Designing a nanobody against an XRE family transcriptional regulator

The target is an XRE family transcriptional regulator, or possibly one domain of it: MLRQQFSEILLQQKIERGYTYKYISEESGIPLTTVRYALNGGGNVGINVFDKLFDFFEISVNFDVGKGAYFLT

The starting nanobody, numbered sequentially along its chain, is: QVQLQESGGGLVQPGGSLRLSCAASGTIADMLLLGWYRQAPGKERELVASISRSLRTNYAESVEGRFTISRDNVKNTLYLQMNSLKPEDTAMYYCRDFVSESWGQGTQVTVSS

This is the structural model for those sequences.
């Protein structure tokens, strides 16, 4: 699931950088409970929250749009 | 509340290998991020390796190329394969579930010349 992969990436980055949830919340402006939900794969967190978190972590997200579906029809 | 138990530590000569295991009370396949920390006497606990549910791994620079973290969802176990061990790897090793923030009891690894 794409949302779960976003949570995995963000949580791993938090751990690698030694950040607390509180620090992320304070510096990003996102409420603490929302930061916890987004990083822990729980709750129905909107894509705009993930956008803000990727911006906070300075992570670029790139998608490779394959030829699969068009190619198969 | 996730409970974690490490095993597989011991005394080993420099250059040797050990494989640590971590058993969990929960289903490992559902755990988003798992990892290993170590704590040498007089030092703070440091992150050694992490592995996501999608199998994305990160390693501390000091162990990269020598240690391999893995997860086996069939056996419900987290592993740390430690090769080319050095005296500096001597520490108590802990596994952690980063979502529940649970720690294990630790398993001692001693690398002695």

All structures and outcomes here are computed predictions, and none was measured in an experiment.

What happens when the binder's CDR2 receives S52T and R56H? The pair is computed to be favorable and is carried into the parent sequence. T52 keeps serine's hydrogen bond to target E8, and its extra methyl group comes with a new contact to target Q12. H56 retains the backbone hydrogen bond to Q12 but trades arginine's packing against target I9 and Q12 for a further hydrogen bond to Q12. Binder L32 loses touch with target S7. A closer fit around Q12 may explain the gain, though neither substitution can be credited alone.

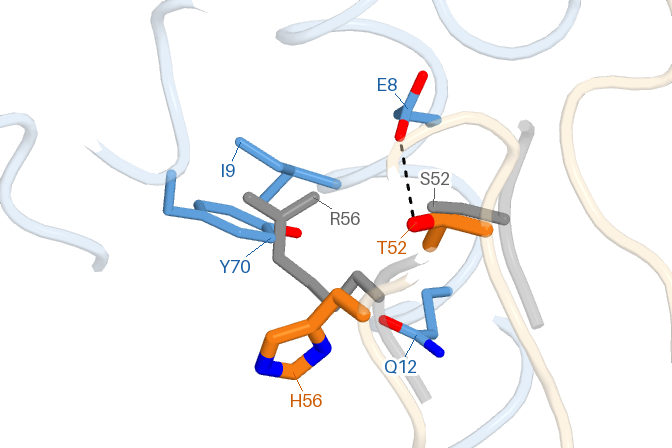
R56H and S52T beside target E8, I9, Q12 and Y70, with old side chains in gray, new ones in orange and target residues in blue. Only one of the repeated predictions is pictured each time, with dashes for its possible hydrogen bonds; only those that persist from model to model count as bonds in the text.

How does the binder fare with L33F in CDR1 and N58S in CDR2? It ranks far worse, and the parent sequence stands. In the parent, L33 rests against target L11, Q12 and I15, while N58 touches Q12 and hydrogen-bonds to target E16. The variant cannot be placed reliably on the target, so its contacts are unknown. Phenylalanine may be too bulky, or serine too short to reach E16.

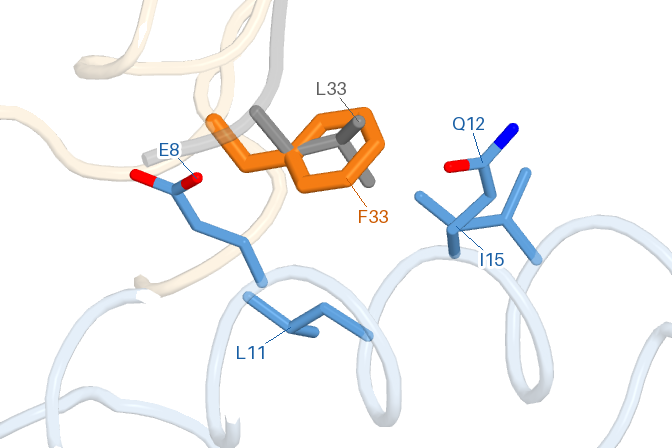
L33F with target E8, L11, Q12 and I15.

What does L33A do on its own? The binder is predicted to bind more weakly, so leucine stays. Alanine still meets target L11 but falls short of Q12 and I15. Nearby, binder S50 and the H56 backbone lose their hydrogen bonds to Q12, and N58 loses its contact there. New contacts, including H56 with target E16 and binder F98 with L11, apparently do not compensate. Leucine's length seems necessary to cover this largely nonpolar patch of helix.

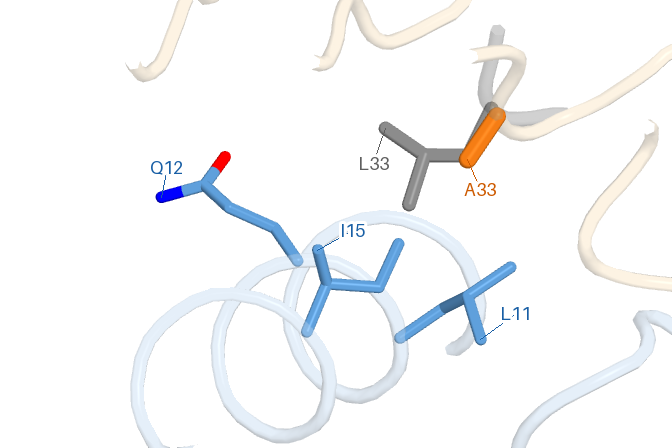
L33A with target L11, Q12 and I15.

Does T57V in the binder's CDR2 make a difference? Computed binding is essentially unchanged, and the parent sequence keeps threonine. The two side chains have similar shapes, and each only grazes target Q12. Replacing the hydroxyl with a methyl group therefore seems to matter little at this edge of the interface.

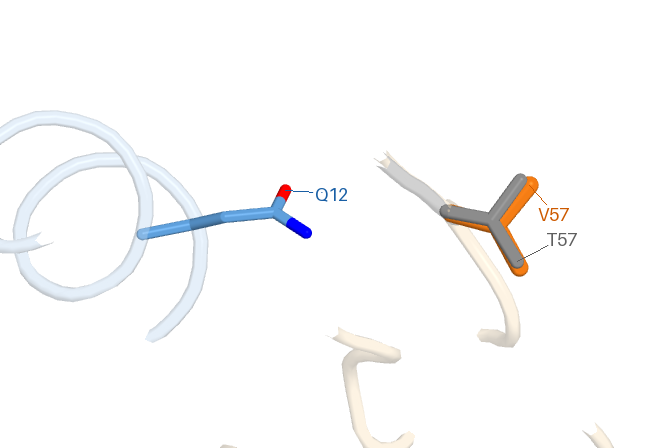
T57V with target Q12.

What follows from combining T52A and T57E in the binder? The predicted effect is strongly negative, and both are discarded. A52 still touches target E8, but has no hydroxyl to bond with it and no longer reaches target Q12. E57 makes no lasting contact. Binder L33 also loses target I15, while L32 regains target S7. The missing hydrogen bond is a plausible cause, but the added negative charge near target E8 and E16 could contribute too.

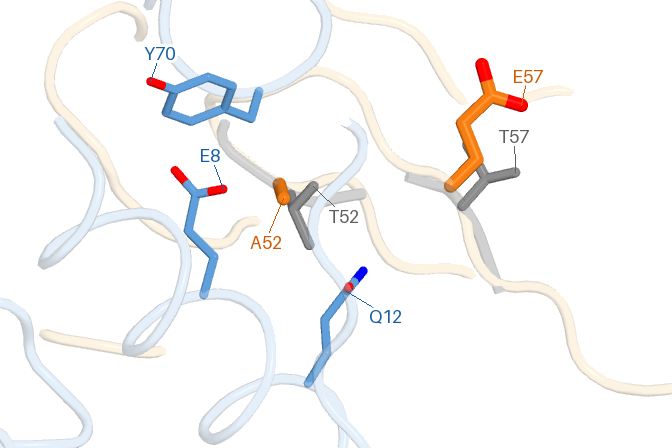
T52A and T57E with target E8, Q12 and Y70.

How do I51T and S54T, both in the binder's CDR2, affect the design? They are computed to be highly unfavorable and are dropped. In the parent, I51 hardly meets target Q12, whereas S54 hydrogen-bonds to target E8 through both backbone and side chain. No dependable binding arrangement emerges for the variant. A branched residue at 54 could crowd E8, or a polar one at 51 could unsettle the loop's support, and this step cannot distinguish the two.

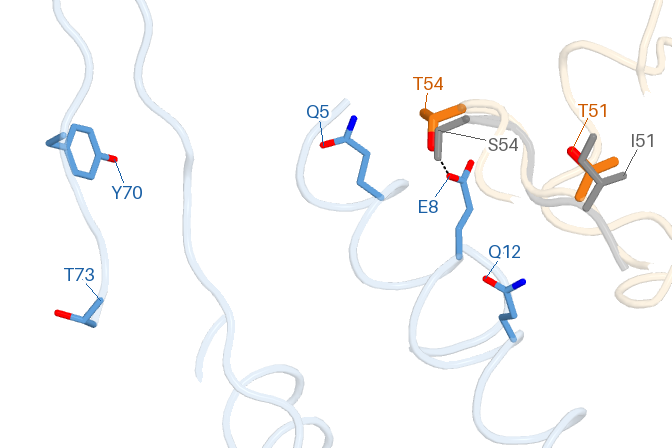
S54T and I51T with target Q5, E8, Q12 and Y70.

What is the effect of R53K together with N58Q in the binder's CDR2? Computed binding goes up, and both join the parent sequence. K53 preserves arginine's charge and its hydrogen bond to target Q4, and now lies against that residue as well. Binder L32 also picks up Q4. Q58, one carbon longer than asparagine, makes the same contacts with target Q12 and E16, including the hydrogen bond to E16. The visible gains cluster at Q4, but the benefit could come from either substitution.

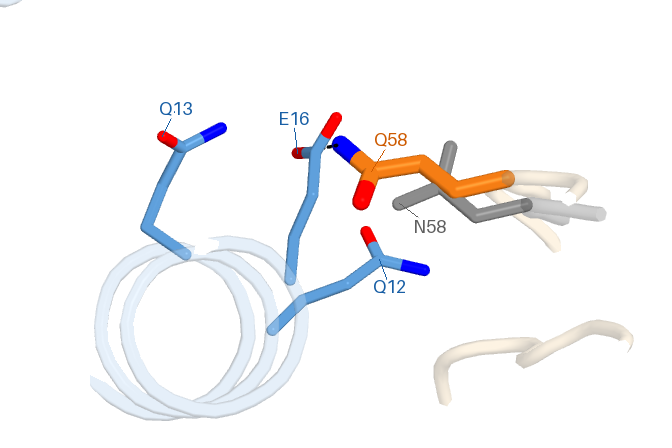
N58Q with target Q12, Q13 and E16.

Where do the binder substitutions H56I and T57H leave the design? It ranks worse, so neither is kept. In the current parent, H56 hydrogen-bonds to target Q12 through backbone and side chain and leans on Y70, in a target strand. Isoleucine retains only the backbone bond, while H57 skims Q12 much as threonine does. Losing histidine's polar ring is a reasonable explanation, although an effect from position 57 cannot be excluded.

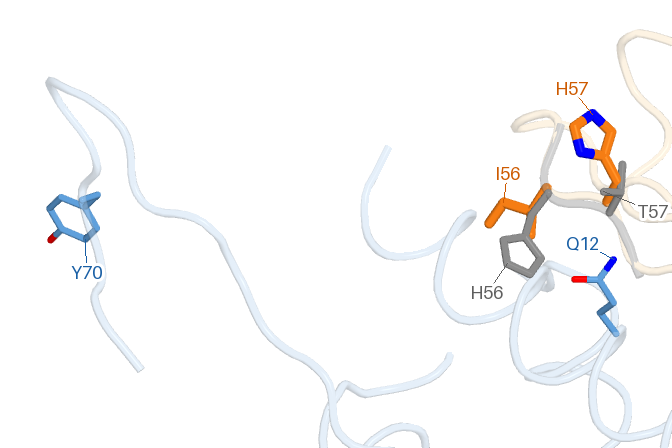
H56I and T57H with target Q12 and Y70.

What about L32S in the binder's CDR1 with V99T in its CDR3? This variant is predicted to bind much more weakly and is set aside. The parent's L32 contacts target Q4 and N40, and V99 also sits against N40. With both made polar, the modelled complex is too uncertain to show contacts. Nonpolar bulk may be useful here even though the target residues are polar, but the separate costs are unknown.

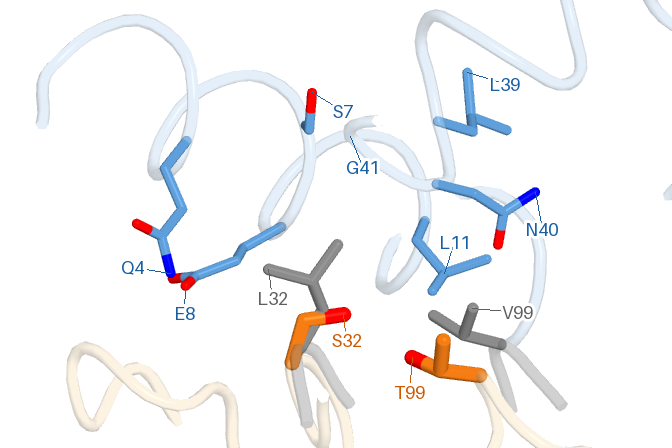
L32S and V99T with target Q4, S7, E8, L11 and N40.

How does the binder respond to S54G alone? The predicted effect is negative, and serine remains. Glycine keeps the backbone hydrogen bond to target E8 but loses serine's side-chain bond to E8 and its contact with target Y70. Farther along the loop, binder Q58 loses its hydrogen bond to target E16. The hydroxyl probably helps secure CDR2 against the carboxylate, and glycine may also loosen the loop.

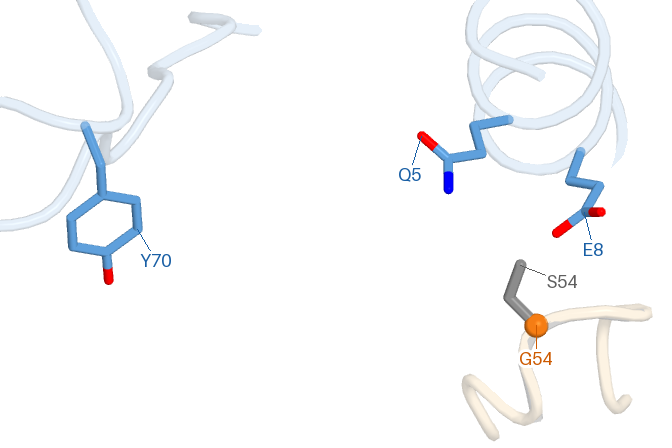
S54G with target Q5, E8 and Y70.

What happens when L33F is the binder's only substitution? Computed binding goes down sharply, and the parent sequence is retained. F33 reaches the same target residues as leucine, L11, Q12 and I15, but its surroundings shift. Binder framework residue L47 loses I15, S50 loses its hydrogen bond to Q12, and T52 loses its contact with Q12. The variant gains contacts from binder L32 to L11, Q58 to Q12 and the V99 backbone to target Y21. The ring seems to displace its neighbors, which might also account for the earlier result with N58S.

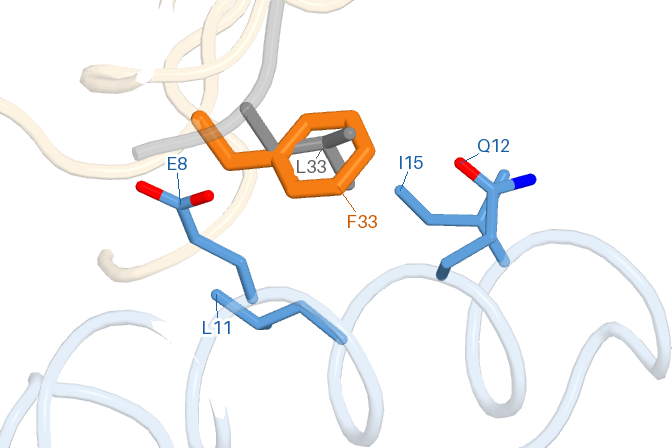
L33F with target E8, L11, Q12 and I15.

How does S54N in the binder compare with the parent sequence? It ranks far worse and is not adopted. Asparagine can donate hydrogen bonds, yet here only its backbone bonds to target E8, and the contact with target Y70 disappears. Binder T52 also loses its bond to E8, as does Q58 to target E16. Taken with the glycine result, this suggests that serine's small size and hydroxyl placement both matter.

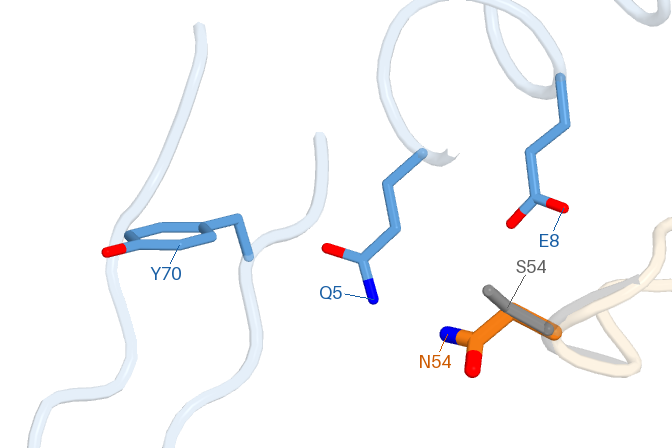
S54N with target Q5, E8 and Y70.

What does the binder substitution L33Y bring? It is computed to be very unfavorable, leaving leucine in place. Tyrosine touches target E8 in addition to L11, Q12 and I15, and new hydrogen bonds link binder S54 to target Q4 and the V99 backbone to target Y21. As with phenylalanine, however, binder L47 loses I15, and S50 and T52 lose their interactions with Q12. With alanine apparently too small and both rings too bulky, a medium aliphatic side chain seems to fit best.

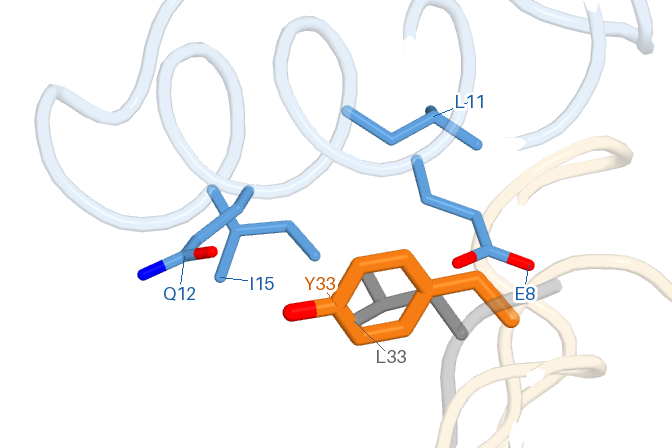
L33Y with target E8, L11, Q12 and I15.

What comes of pairing L32I with H56G in the binder? The predicted effect is large and negative, so the parent sequence is unchanged. I32, which branches closer to the backbone than leucine, keeps target N40 but exchanges Q4 for E8. G56 holds the backbone bond to target Q12 while losing the side-chain bond and the contact with target Y70. That echoes H56I, though both histidine replacements come with a second substitution that may share the cost.

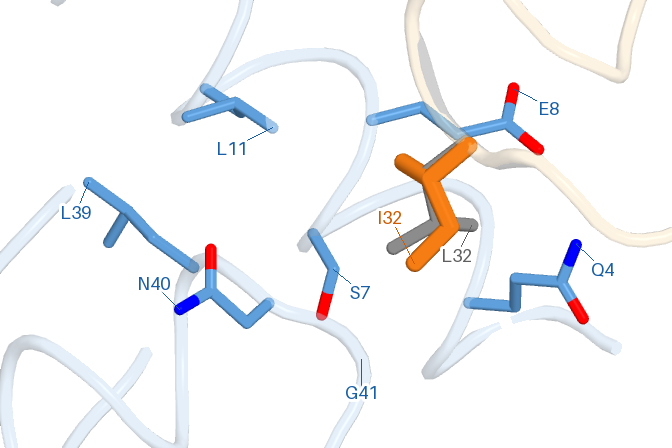
L32I with target Q4, S7, E8, L11 and N40.

How do K53M and V99F play out in the binder? The design is predicted to bind far more weakly, and neither is carried forward. Methionine still lies against target Q4 and adds a backbone hydrogen bond to target E8, but gives up lysine's charge and its bond to Q4. F99 keeps target N40 and extends to L11. The lost polar interaction or crowding by the ring may outweigh the new contacts.

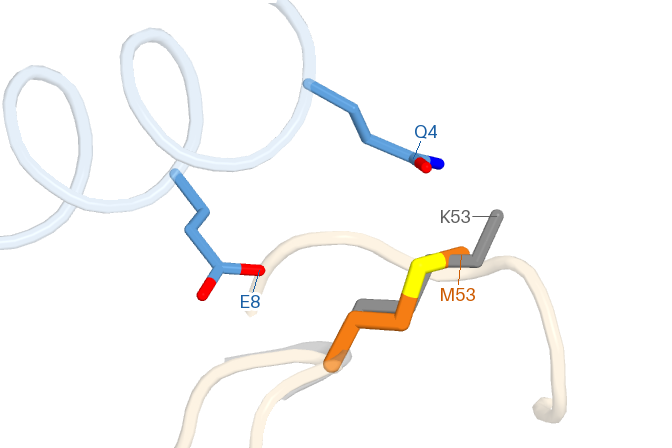
K53M with target Q4 and E8.

What does F98V in the binder's CDR3 do? The design ranks better, and valine enters the parent sequence. Phenylalanine contacts target I15, whereas the smaller valine meets both I15 and L11. A compact branched side chain probably settles more easily onto this hydrophobic patch, which binder L33 also occupies.

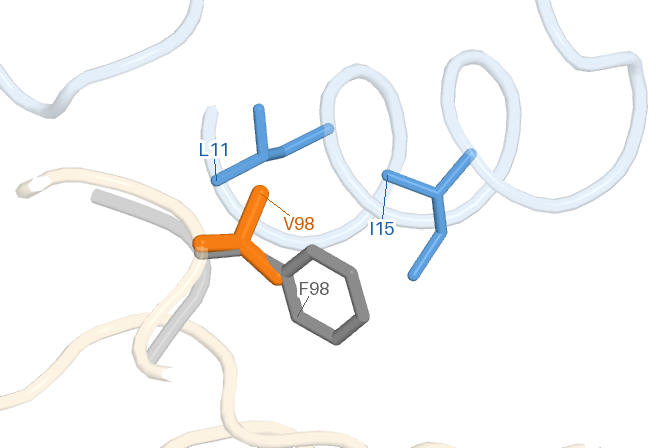
F98V with target L11 and I15.

What is the result of I51L with T52Y in the binder's CDR2? Computed binding falls steeply, and both are rejected. The parent's I51 makes only a glancing contact with target Q12, while T52 hydrogen-bonds to target E8 and fits against E8 and Q12. The variant's position on the target is too uncertain to interpret. Tyrosine may be too large for threonine's space, although the change at 51 could also disturb the loop.

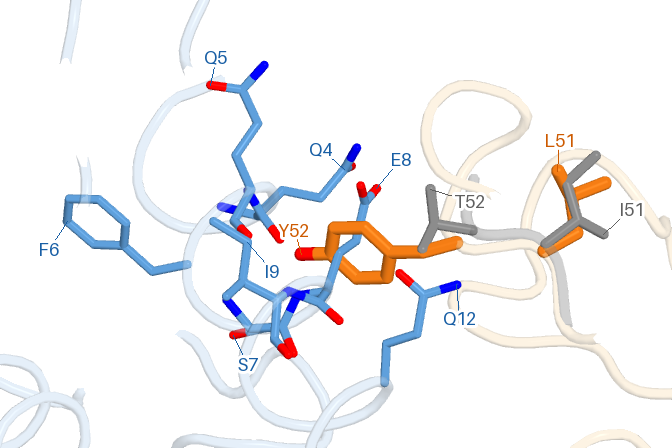
T52Y and I51L, overlaid on the earlier design's pose, with target Q4, Q5, S7, E8, I9 and Q12.

The best design overall carries S52T, R53K, R56H, N58Q and F98V. It ranks far better than the starting nanobody, and its interface is predicted with confidence. Its sequence is: QVQLQESGGGLVQPGGSLRLSCAASGTIADMLLLGWYRQAPGKERELVASITKSLHTQYAESVEGRFTISRDNVKNTLYLQMNSLKPEDTAMYYCRDVVSESWGQGTQVTVSS

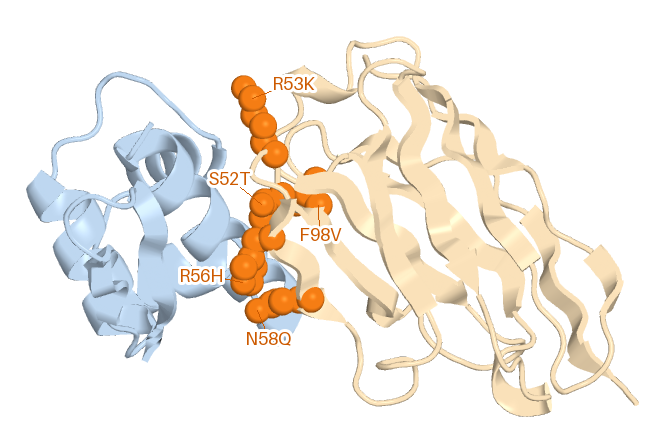
The whole final complex, with the target in pale blue, the binder in pale orange and side chains that differ from the start as orange spheres.

What, then, does this target want from a binder? The predictions favor moderately sized aliphatic side chains over the helical patch at target L11 and I15, supplied by binder L33 and V98, with framework L47 beside I15. Around target E8 and Q12, they favor small hydroxyl-bearing residues at binder positions 50, 52 and 54, along with histidine at 56. Binder K53 offers a hydrogen bond to target Q4, and Q58 lies against Q12 and E16, although its hydrogen bond to E16 is absent from the final model. Binder L32 and V99 cover target N40, and binder E101 forms a salt bridge with target R36, which no step tests directly.

The predictions most clearly disfavor alanine or an aromatic ring at binder position 33, and glycine or asparagine at 54. Evidence from paired substitutions also suggests caution about removing the hydroxyl at 52, enlarging that residue, replacing H56, or making 32 and 99 polar. Overall, they favor side chains that fit closely while preserving the neighboring hydrogen bonds to target E8 and Q12.